The target was a TonB C-terminal domain-containing protein from an unclassified Nostoc, possibly a single domain of it: MFDLTQHLEQLNFPSGFSGEIVFEFTLNKGRVGRVVLDEKASTLKDAVVVEKIKRSLLLWRVHPSTTGKVILTLHLHV

The starting binder was an antibody Fv: VH: QVQLQQSGPEDVKPGASVKISCKASGYSITDEFTNWNWVKQSPGKGLEWLAHIFYDDDTDYNPSLKSRATLTVDKSSSTVYLELRSLTSEDSSVYYCARAYYRDSDYIMDYWGQGTTVTVSS VL: DIVMTQTPSSLPVSLGDQASISCRSSQSLSMSSGSNYLEWYLQKPGQSPKLLIYKVSNRFSGVPDRFSGSGSGTDFTLKISRVEAEDLGIYYCFQNYITSFTFGAGTKLELK

Here is the predicted structure of the unmutated complex.
């Protein structure tokens, strides 16, 4: 089990992107089930960057007792 | 092209178990962004989602199954299995397998098997 | 469980008619970000179900544009602008918002 920050640090992003990206996602018994971009709350909405993060989150695992909804705000400066 | 081929019809007695197979071809069953679903169709109740299983064997079951079901994946044969135990006449139905693929923030059931008829008769 | 209520249960039509099928969920299918997780499936006689529409209004690949979906929250509608013979069968709405996922009871689109 890896924390979320460590999991996401493995991603490489194209340079020249800066802003905030807000996701809402579900956890079902430690598995990310569904990841949705909050377009109103996000200042960075580039489709390539957004999709890359969504797919990474779908592979993230947390303790199996964890179920619920998560709001994730990422501050990206690359 | 993805195809899902299910095992043939089952005629069984109450209290027995059945194991239905769903073989995938034209697709890697180890794909991290898919899951496999089982859906029951009975004449009086329409369609009922039963369960799904992911590439890493993580599963969710409909509570209506009352712990009588087990989903498994055999990666070497690209086959998903549904085992149903302690069968009753209420289990007489057509059982579909369906692949769900991650697309646009949704897992959608884009390919379905042909269905397997299970008849439970005394 | 989220209960999905479809109306009508049977919808007799003539070819060329507009058809409208309603689906209501017992709970909102909306995430706070605004996306709604409601799908429509068609099962033609003797066939497996096929996906028509996902996330309320997105037509799946190969689905004719005479099919359109709308709605949000708890109220959803499928419309067929001009019914063709190939459209006959049973239509199901489906929520994949929260496990256990649930189907509506179905609407049979049939000739008068």
């Amino acid at each position: 089990m890896f924390d979320l920050t460590q999991h996401l640090e493995q991603l490489n992003f194209p340079s020249g992107f800066s802003g905030e990206i807000v996701f809402e996602f579900t956890l079902n018994k430690g598995r990310v089930g569904r990841v949705v971009l909050d377009e109103k709350a996000s200042t960075l909405k580039d489709a390539v960057v957004v999709e890359k993060i969504k797919r990474s989150l779908l592979l993230w695992r947390v303790h199996p007792s964890t179920t619920g909804k998560v709001i994730l705000t990422l501050h990206l400066h690359v | 092209q993805v195809q899902l081929q299910q095992s043939g019809p089952e005629d069984v007695k109450p209290g027995a178990s059945v194991k239905i197979s769903c073989k995938a071809s034209g697709y890697s069953i180890t794909d991290e962004f898919t899951n496999w679903n089982w859906v029951k169709q009975s004449p009086g109740k329409g369609l009922e989602w039963l369960a799904h299983i992911f590439y890493d064997d993580d599963t969710d079951y409909n509570p209506s199954l009352k712990s009588r079901a087990t989903l498994t994946v055999d990666k070497s044969s690209s086959t998903v299995y549904l085992e149903l135990r302690s069968l009753t006449s209420e289990d007489s139905s057509v059982y579909y397998c369906a692949r769900a693929y991650y697309r646009d923030s949704d897992y959608i059931m884009d390919y379905w098997g042909q269905g397997t008829t299970v008849t439970v008769s005394s | 469980d989220i209960v999905m209520t479809q109306t009508p249960s049977s919808l007799p039509v003539s070819l060329g008619d507009q058809a409208s099928i309603s689906c209501r969920s017992s709970q909102s299918l909306s995430m706070s970000s605004g996306s709604n997780y409601l799908e429509w499936y068609l099962q033609k006689p003797g066939q497996s179900p096929k996906l028509l529409i996902y996330k309320v209004s997105n037509r799946f690949s190969g689905v004719p544009d005479r099919f359109s979906g709308s709605g949000s929250g708890t109220d959803f509608t499928l419309k067929i602008s001009r019914v063709e013979a190939e459209d006959l069968g049973i239509y199901y709405c489906f929520q994949n918002y929260i496990t256990s996922f649930t189907f509506g009871a179905g609407t049979k689109l049939e000739l008068k």

The site comprised a helix bearing Lys54, Arg55, Leu58 and Leu59, and a stretch of strand and loop from Glu24 to Asp38. The antibody's heavy chain (HC) laid aromatic rings on the helix and paired aspartates with Lys29, Arg31, Arg34 and Arg61. Its light chain (LC) covered Glu24, Arg34, Val36 and Asp38. Antibody residues are marked HC or LC and numbered sequentially along each chain; unmarked residues are the target's. All structures and outcomes were computed rather than measured, each effect reflecting how a structure prediction model rated the interface.

The first variant carried leucine in place of HC Tyr107, leucine in place of LC Met31 and aspartate in place of LC Gly34. It ranked lower than the starting design, which remained the parent. LC Met31 had rested against Glu24, Arg34 and Val36, HC Tyr107 had grazed Gly33 and Leu58, and LC Gly34 had made no consistent contact. The variant could not be placed reliably on the target, so the cause remained open.

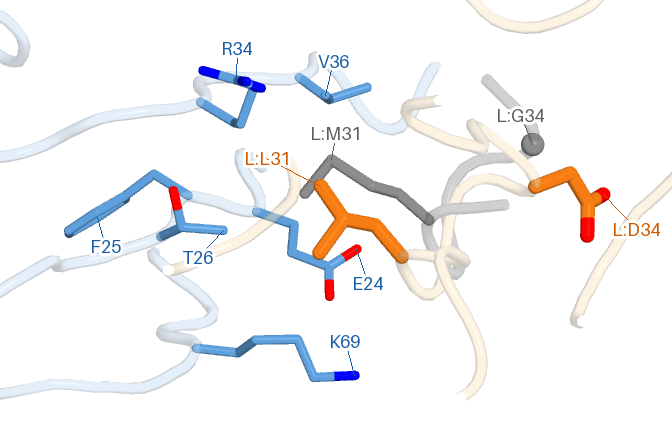
Leucine in place of LC Met31 and aspartate in place of LC Gly34, near Glu24, Arg34 and Val36, with old side chains gray, new ones orange and target residues blue. Here and below, any dashes link polar atoms that lie close in one sampled model; the description keeps to bonds found in a majority of the models.

Glutamate in place of HC Asp56 gave a predicted loss. The aspartate, in CDR-H2, had formed salt bridges with Arg31 and Arg61. Glutamate kept the charge but added a methylene, suggesting that the carboxylate's position mattered, although the modelled complex was too uncertain to show this.

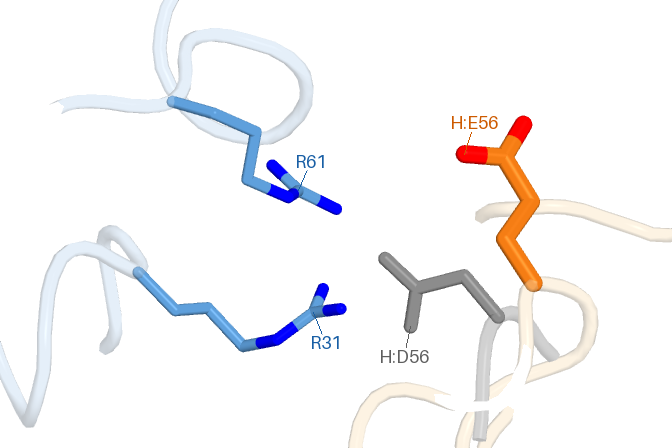
Glutamate in place of HC Asp56, with Arg31 and Arg61.

Valine in place of the neighbouring HC Tyr55 left predicted affinity about the same. The tyrosine had only brushed Arg31, Leu59 and Arg61, and the smaller valine made no lasting contact. The ring apparently contributed little, and the parent was retained.

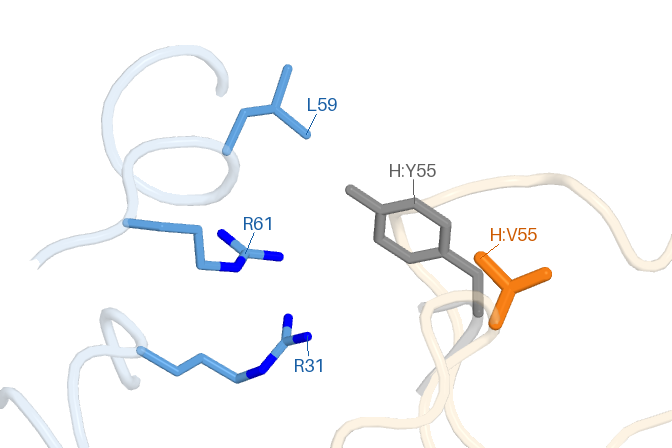
Valine in place of HC Tyr55, with Arg31, Leu59 and Arg61.

With histidine in place of HC Tyr102, in CDR-H3, the antibody was predicted to bind more tightly. Both rings lay against Leu58, but the imidazole also hydrogen-bonded to the backbone of Gly33, while LC Ser32 lost a backbone hydrogen bond to Glu24. A shorter ring may have fitted better between helix and strand. This variant became the parent.

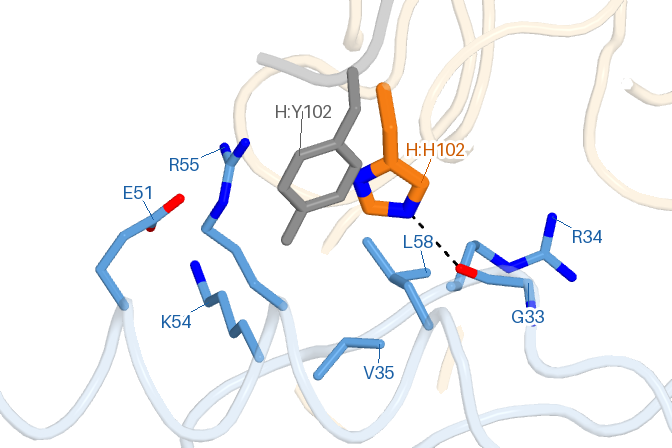
Histidine in place of HC Tyr102, with Gly33, Lys54, Arg55 and Leu58.

The next variant combined tyrosine in place of HC Phe54, phenylalanine in place of LC Tyr37 and tyrosine in place of LC Phe101, and it ranked higher. HC Tyr54 kept the contact with Arg31, LC Phe37 reached the nonpolar Val36 as well as Arg34, and LC Tyr101 came just within reach of Arg34. Hydrogen bonds in CDR-H3 also rearranged, and the one from HC His102 to Gly33 disappeared. No single change could be credited, and all three were carried forward.

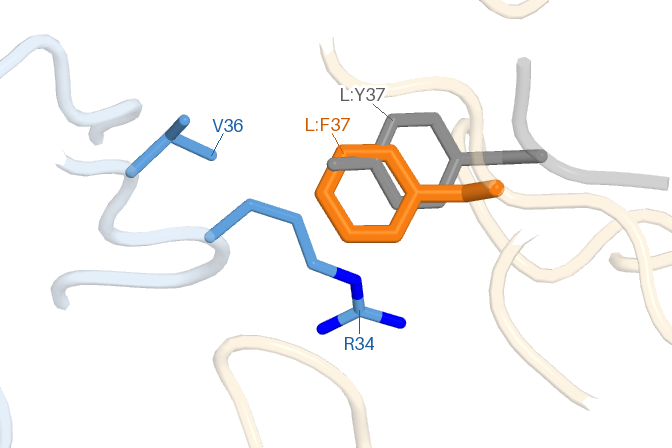
Phenylalanine in place of LC Tyr37, with Arg34 and Val36.

Tyrosine in place of HC Thr59 was expected to hurt binding and was not kept. Neither the parent's threonine nor the new ring engaged the target consistently from this CDR-H2 position, so the contacts offered no explanation.

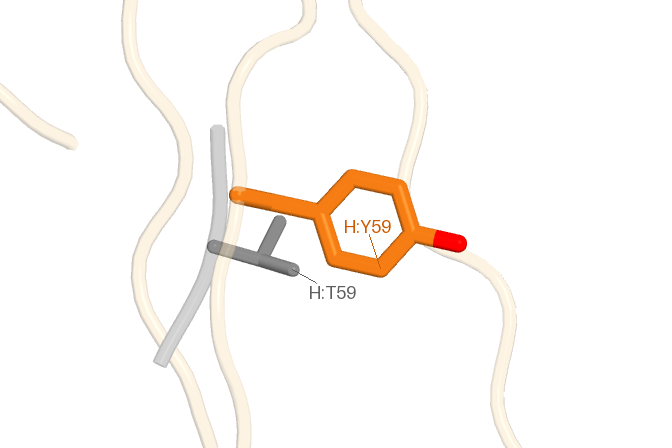
Tyrosine in place of HC Thr59, with no target residue near enough to draw.

Phenylalanine in place of HC Tyr54, tyrosine in place of HC His102 and tyrosine in place of LC Phe37 together lowered predicted affinity. Each restored a starting residue. HC Phe54 still met Arg31, and HC Tyr102 touched Arg55 as well as Leu58, but LC Tyr37 no longer reached Val36. Nearby, LC Ser33 lost a hydrogen bond to Glu24 and its contact with Asp38. The result supported the parent's three residues as a group, and they stayed.

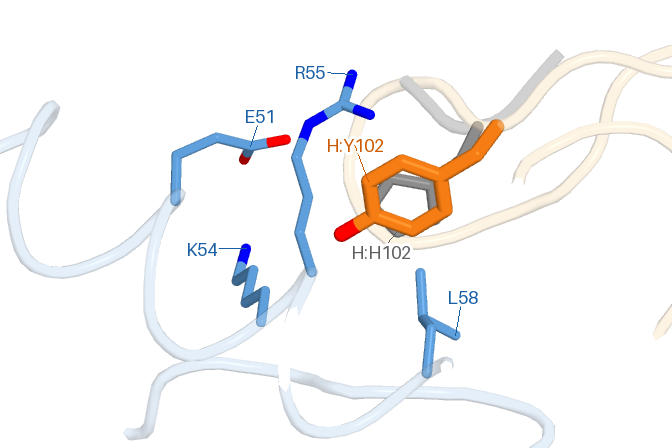
Tyrosine in place of HC His102, with Glu51, Lys54, Arg55 and Leu58.

Phenylalanine in place of HC His102 brought a large predicted gain. Where histidine had leaned on Leu58, the phenyl ring also lay against Lys54. HC Asp104 gained a salt bridge and a backbone hydrogen bond to that lysine, and HC Ser105 exchanged its own bond to Lys54 for a main-chain pairing with Val35. A nonpolar ring probably suited the leucine and the hydrocarbon stem of the lysine. Since tyrosine had ranked below histidine, its hydroxyl seemed a liability here, perhaps through added length or the cost of shedding water. The phenylalanine variant became the parent.

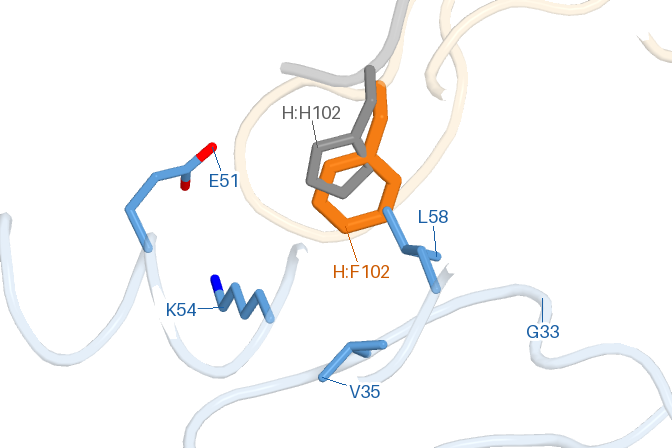
Phenylalanine in place of HC His102, with Gly33, Val35, Lys54 and Leu58.

A variant with aspartate in place of HC Phe33, glutamine in place of HC Tyr101 and valine in place of LC Ser33 was predicted to bind far more weakly. HC Phe33 had spread across Arg55, Leu58 and Leu59, whereas aspartate offered only a salt bridge to Arg55. Glutamine lost the tyrosine's hydrogen bond to the same arginine. Valine kept a backbone hydrogen bond to Glu24 and touched Val36, but gave up the bond made by the serine hydroxyl. The new contacts apparently could not repay these losses, whose separate costs were unresolved.

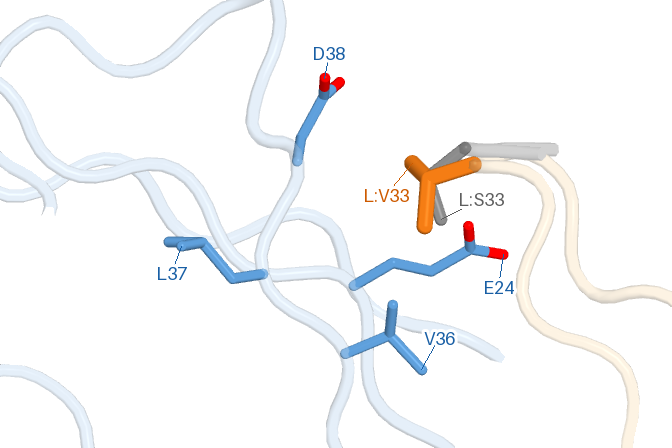
Valine in place of LC Ser33, with Glu24, Val36 and Asp38.

Tyrosine in place of HC Asp104 caused a large predicted loss. The backbone hydrogen bond to Lys54 survived, but the neutral ring could not form the salt bridge, and HC Phe102 also lost touch with the lysine. This suggested that acid and phenyl ring held Lys54 jointly, one by its charged tip and the other by its stem.

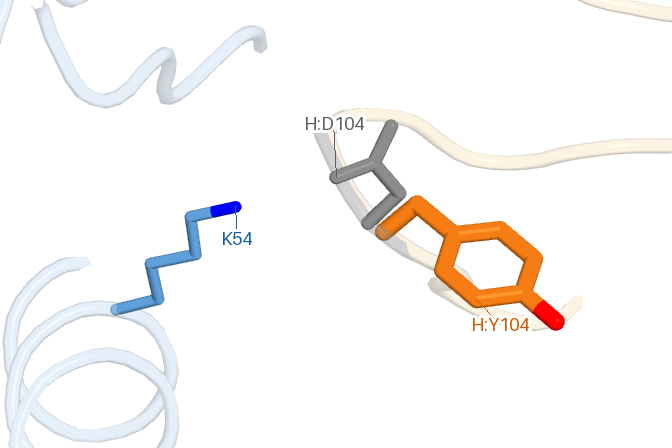
Tyrosine in place of HC Asp104, with Lys54.

With tryptophan in place of HC Asp60, the design ranked far lower. The indole rested on Asn28 and Lys29, but the aspartate's salt bridge to Lys29 was gone, as was the one between HC Asp104 and Lys54. Bulk seemed a poor substitute for complementary charge at this polar part of the site.

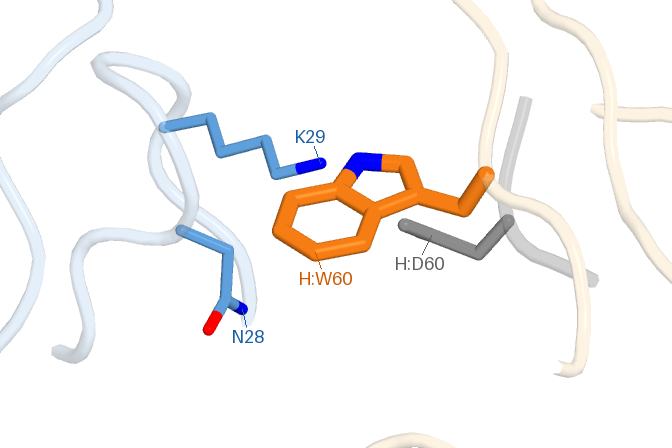
Tryptophan in place of HC Asp60, with Asn28 and Lys29.

Tyrosine in place of HC Phe33, in CDR-H1, ranked about level with the parent and was not adopted. Either ring covered Arg55, Leu58 and Leu59. Unlike HC position 102, this position appeared to accommodate a hydroxyl.

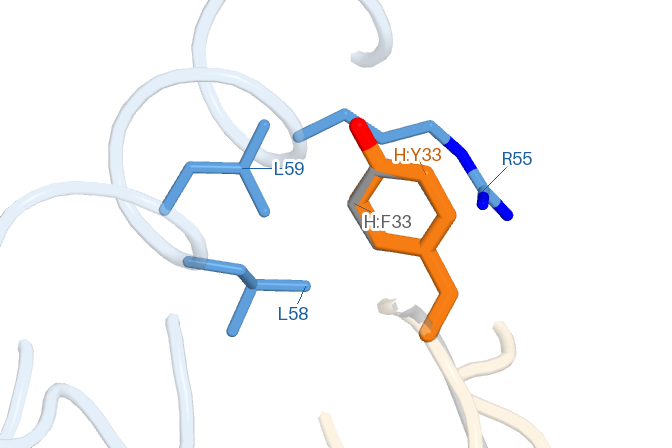
Tyrosine in place of HC Phe33, with Arg55, Leu58 and Leu59.

Predicted affinity was much lower with methionine in place of HC Phe102. Methionine kept the contact with Leu58 but not with Lys54. HC Asp104 lost its bonds to that lysine, and HC Tyr101 its hydrogen bond to Arg55. Hydrophobicity alone therefore seemed insufficient: a flat, rigid ring may have supported the surrounding loop in a way that a flexible chain could not.

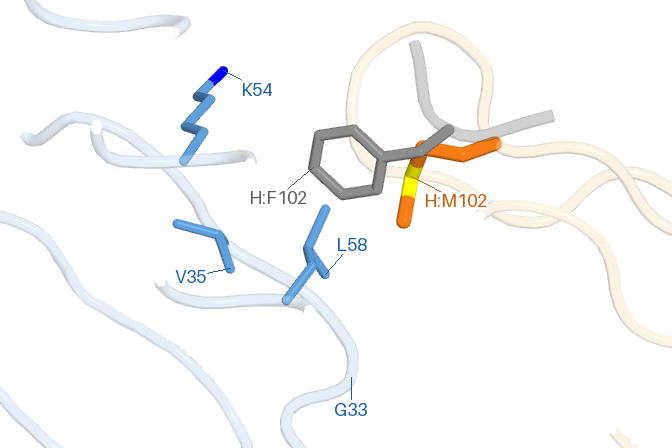
Methionine in place of HC Phe102, with Gly33, Val35, Lys54 and Leu58.

Aspartate in place of LC Ser33 was expected to hurt binding severely. The serine, in CDR-L1, had hydrogen-bonded to Glu24 through both backbone and side chain and had lain against Asp38; the aspartate touched only Val36. Repulsion by the two target carboxylates was a likely cause. Heavy-chain contacts with Arg31, Lys54 and Arg55 were also lost, consistent with a shift of the whole antibody.

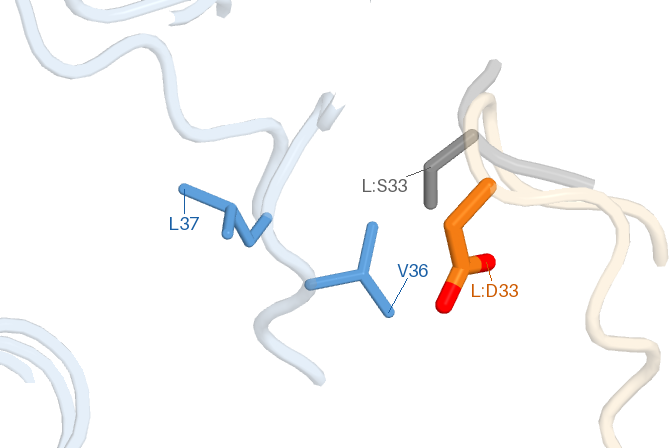
Aspartate in place of LC Ser33, with Val36 and Leu37, the parent superposed on the variant's pose.

Arginine in place of LC Ile98, in CDR-L3, made little difference to the ranking. Both side chains merely skimmed Arg34, and a new contact between LC Tyr97 and that residue brought no evident benefit. The isoleucine was retained.

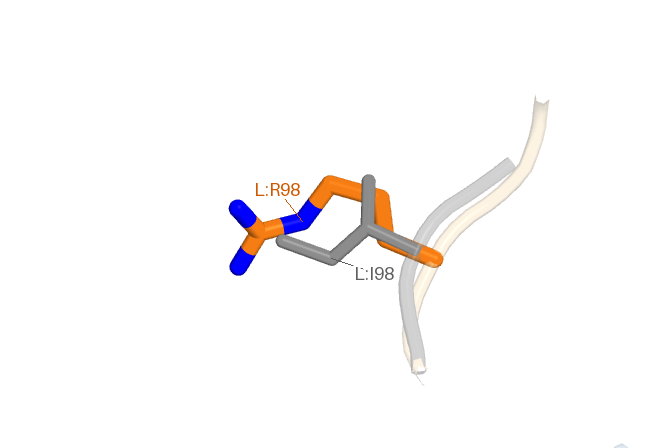
Arginine in place of LC Ile98, with no target residue close enough to appear.

Serine in place of HC Thr34, phenylalanine in place of HC Tyr107 and glutamine in place of LC Asn96 together gave a predicted gain. HC Phe107 settled against Gly33 and Leu58, which the tyrosine had only grazed. HC Ser34, like the threonine, had no regular partner, and LC Gln96 preserved a backbone hydrogen bond to Arg34. Elsewhere, HC Phe102 reached Val35, LC Ile98 met Thr26 and LC Ser32 hydrogen-bonded to Lys69, while HC Asp56 lost its salt bridge to Arg61. Closer nonpolar packing was a plausible reason for the gain, but the changes were not tested separately. All three were kept.

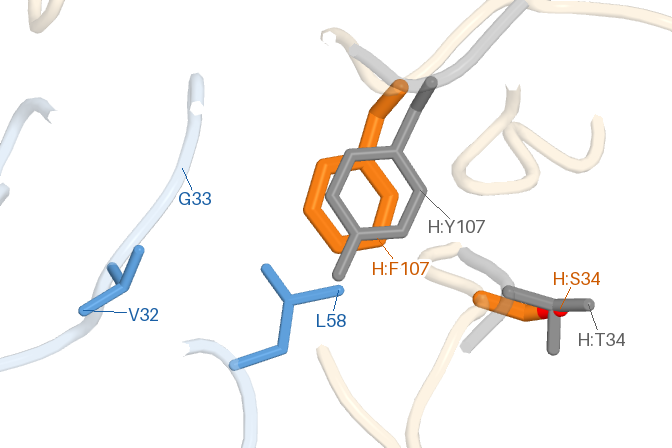
Phenylalanine in place of HC Tyr107 and serine in place of HC Thr34, with Val32, Gly33 and Leu58.

That variant was the best overall, ranking far above the starting design with a confidently predicted interface. Its new residues were HC Ser34, HC Tyr54, HC Phe102, HC Phe107, LC Phe37, LC Gln96 and LC Tyr101, giving the sequence: VH: QVQLQQSGPEDVKPGASVKISCKASGYSITDEFSNWNWVKQSPGKGLEWLAHIYYDDDTDYNPSLKSRATLTVDKSSSTVYLELRSLTSEDSSVYYCARAYFRDSDFIMDYWGQGTTVTVSS VL: DIVMTQTPSSLPVSLGDQASISCRSSQSLSMSSGSNFLEWYLQKPGQSPKLLIYKVSNRFSGVPDRFSGSGSGTDFTLKISRVEAEDLGIYYCFQQYITSYTFGAGTKLELK

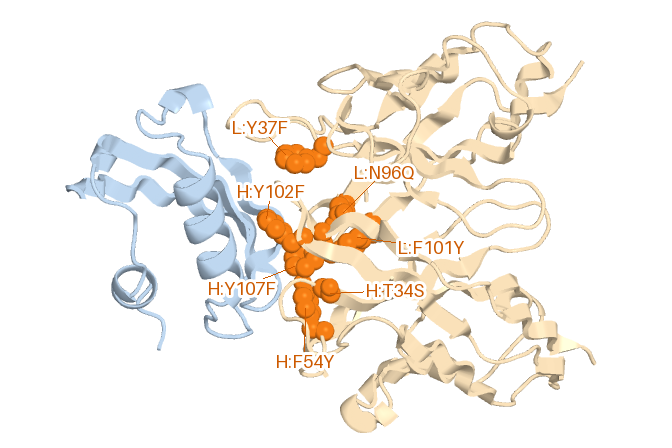
The whole final complex, with the target pale blue, the antibody pale orange and side chains that differ from the start as orange spheres.

The predictions favored a binder that met the target's helix with aromatic rings and its basic residues with aspartates. The clearest preference was at HC position 102, beside Lys54 and Leu58, where phenylalanine outranked histidine and methionine, and tyrosine fell below histidine. HC position 33 accepted phenylalanine or tyrosine over Arg55, Leu58 and Leu59. HC Phe107 and LC Phe37 added nonpolar contact, though each was favored only alongside other changes. Around these rings, HC Asp56, HC Asp60 and HC Asp104 paired with Arg31, Lys29 and Lys54, respectively, and every replacement tried was a predicted loss, even glutamate at HC position 56. HC Asp58 and HC Asp106 formed further salt bridges, to Arg31 and Arg34, but were never varied.

The preference for acids ended at Glu24 and Asp38, where the predictions favored a small, neutral hydrogen-bond donor, serine, at LC position 33. They argued against placing negative charge beside that patch, trading a salt bridge for a bulky ring, or giving up aromatic contact with the helix.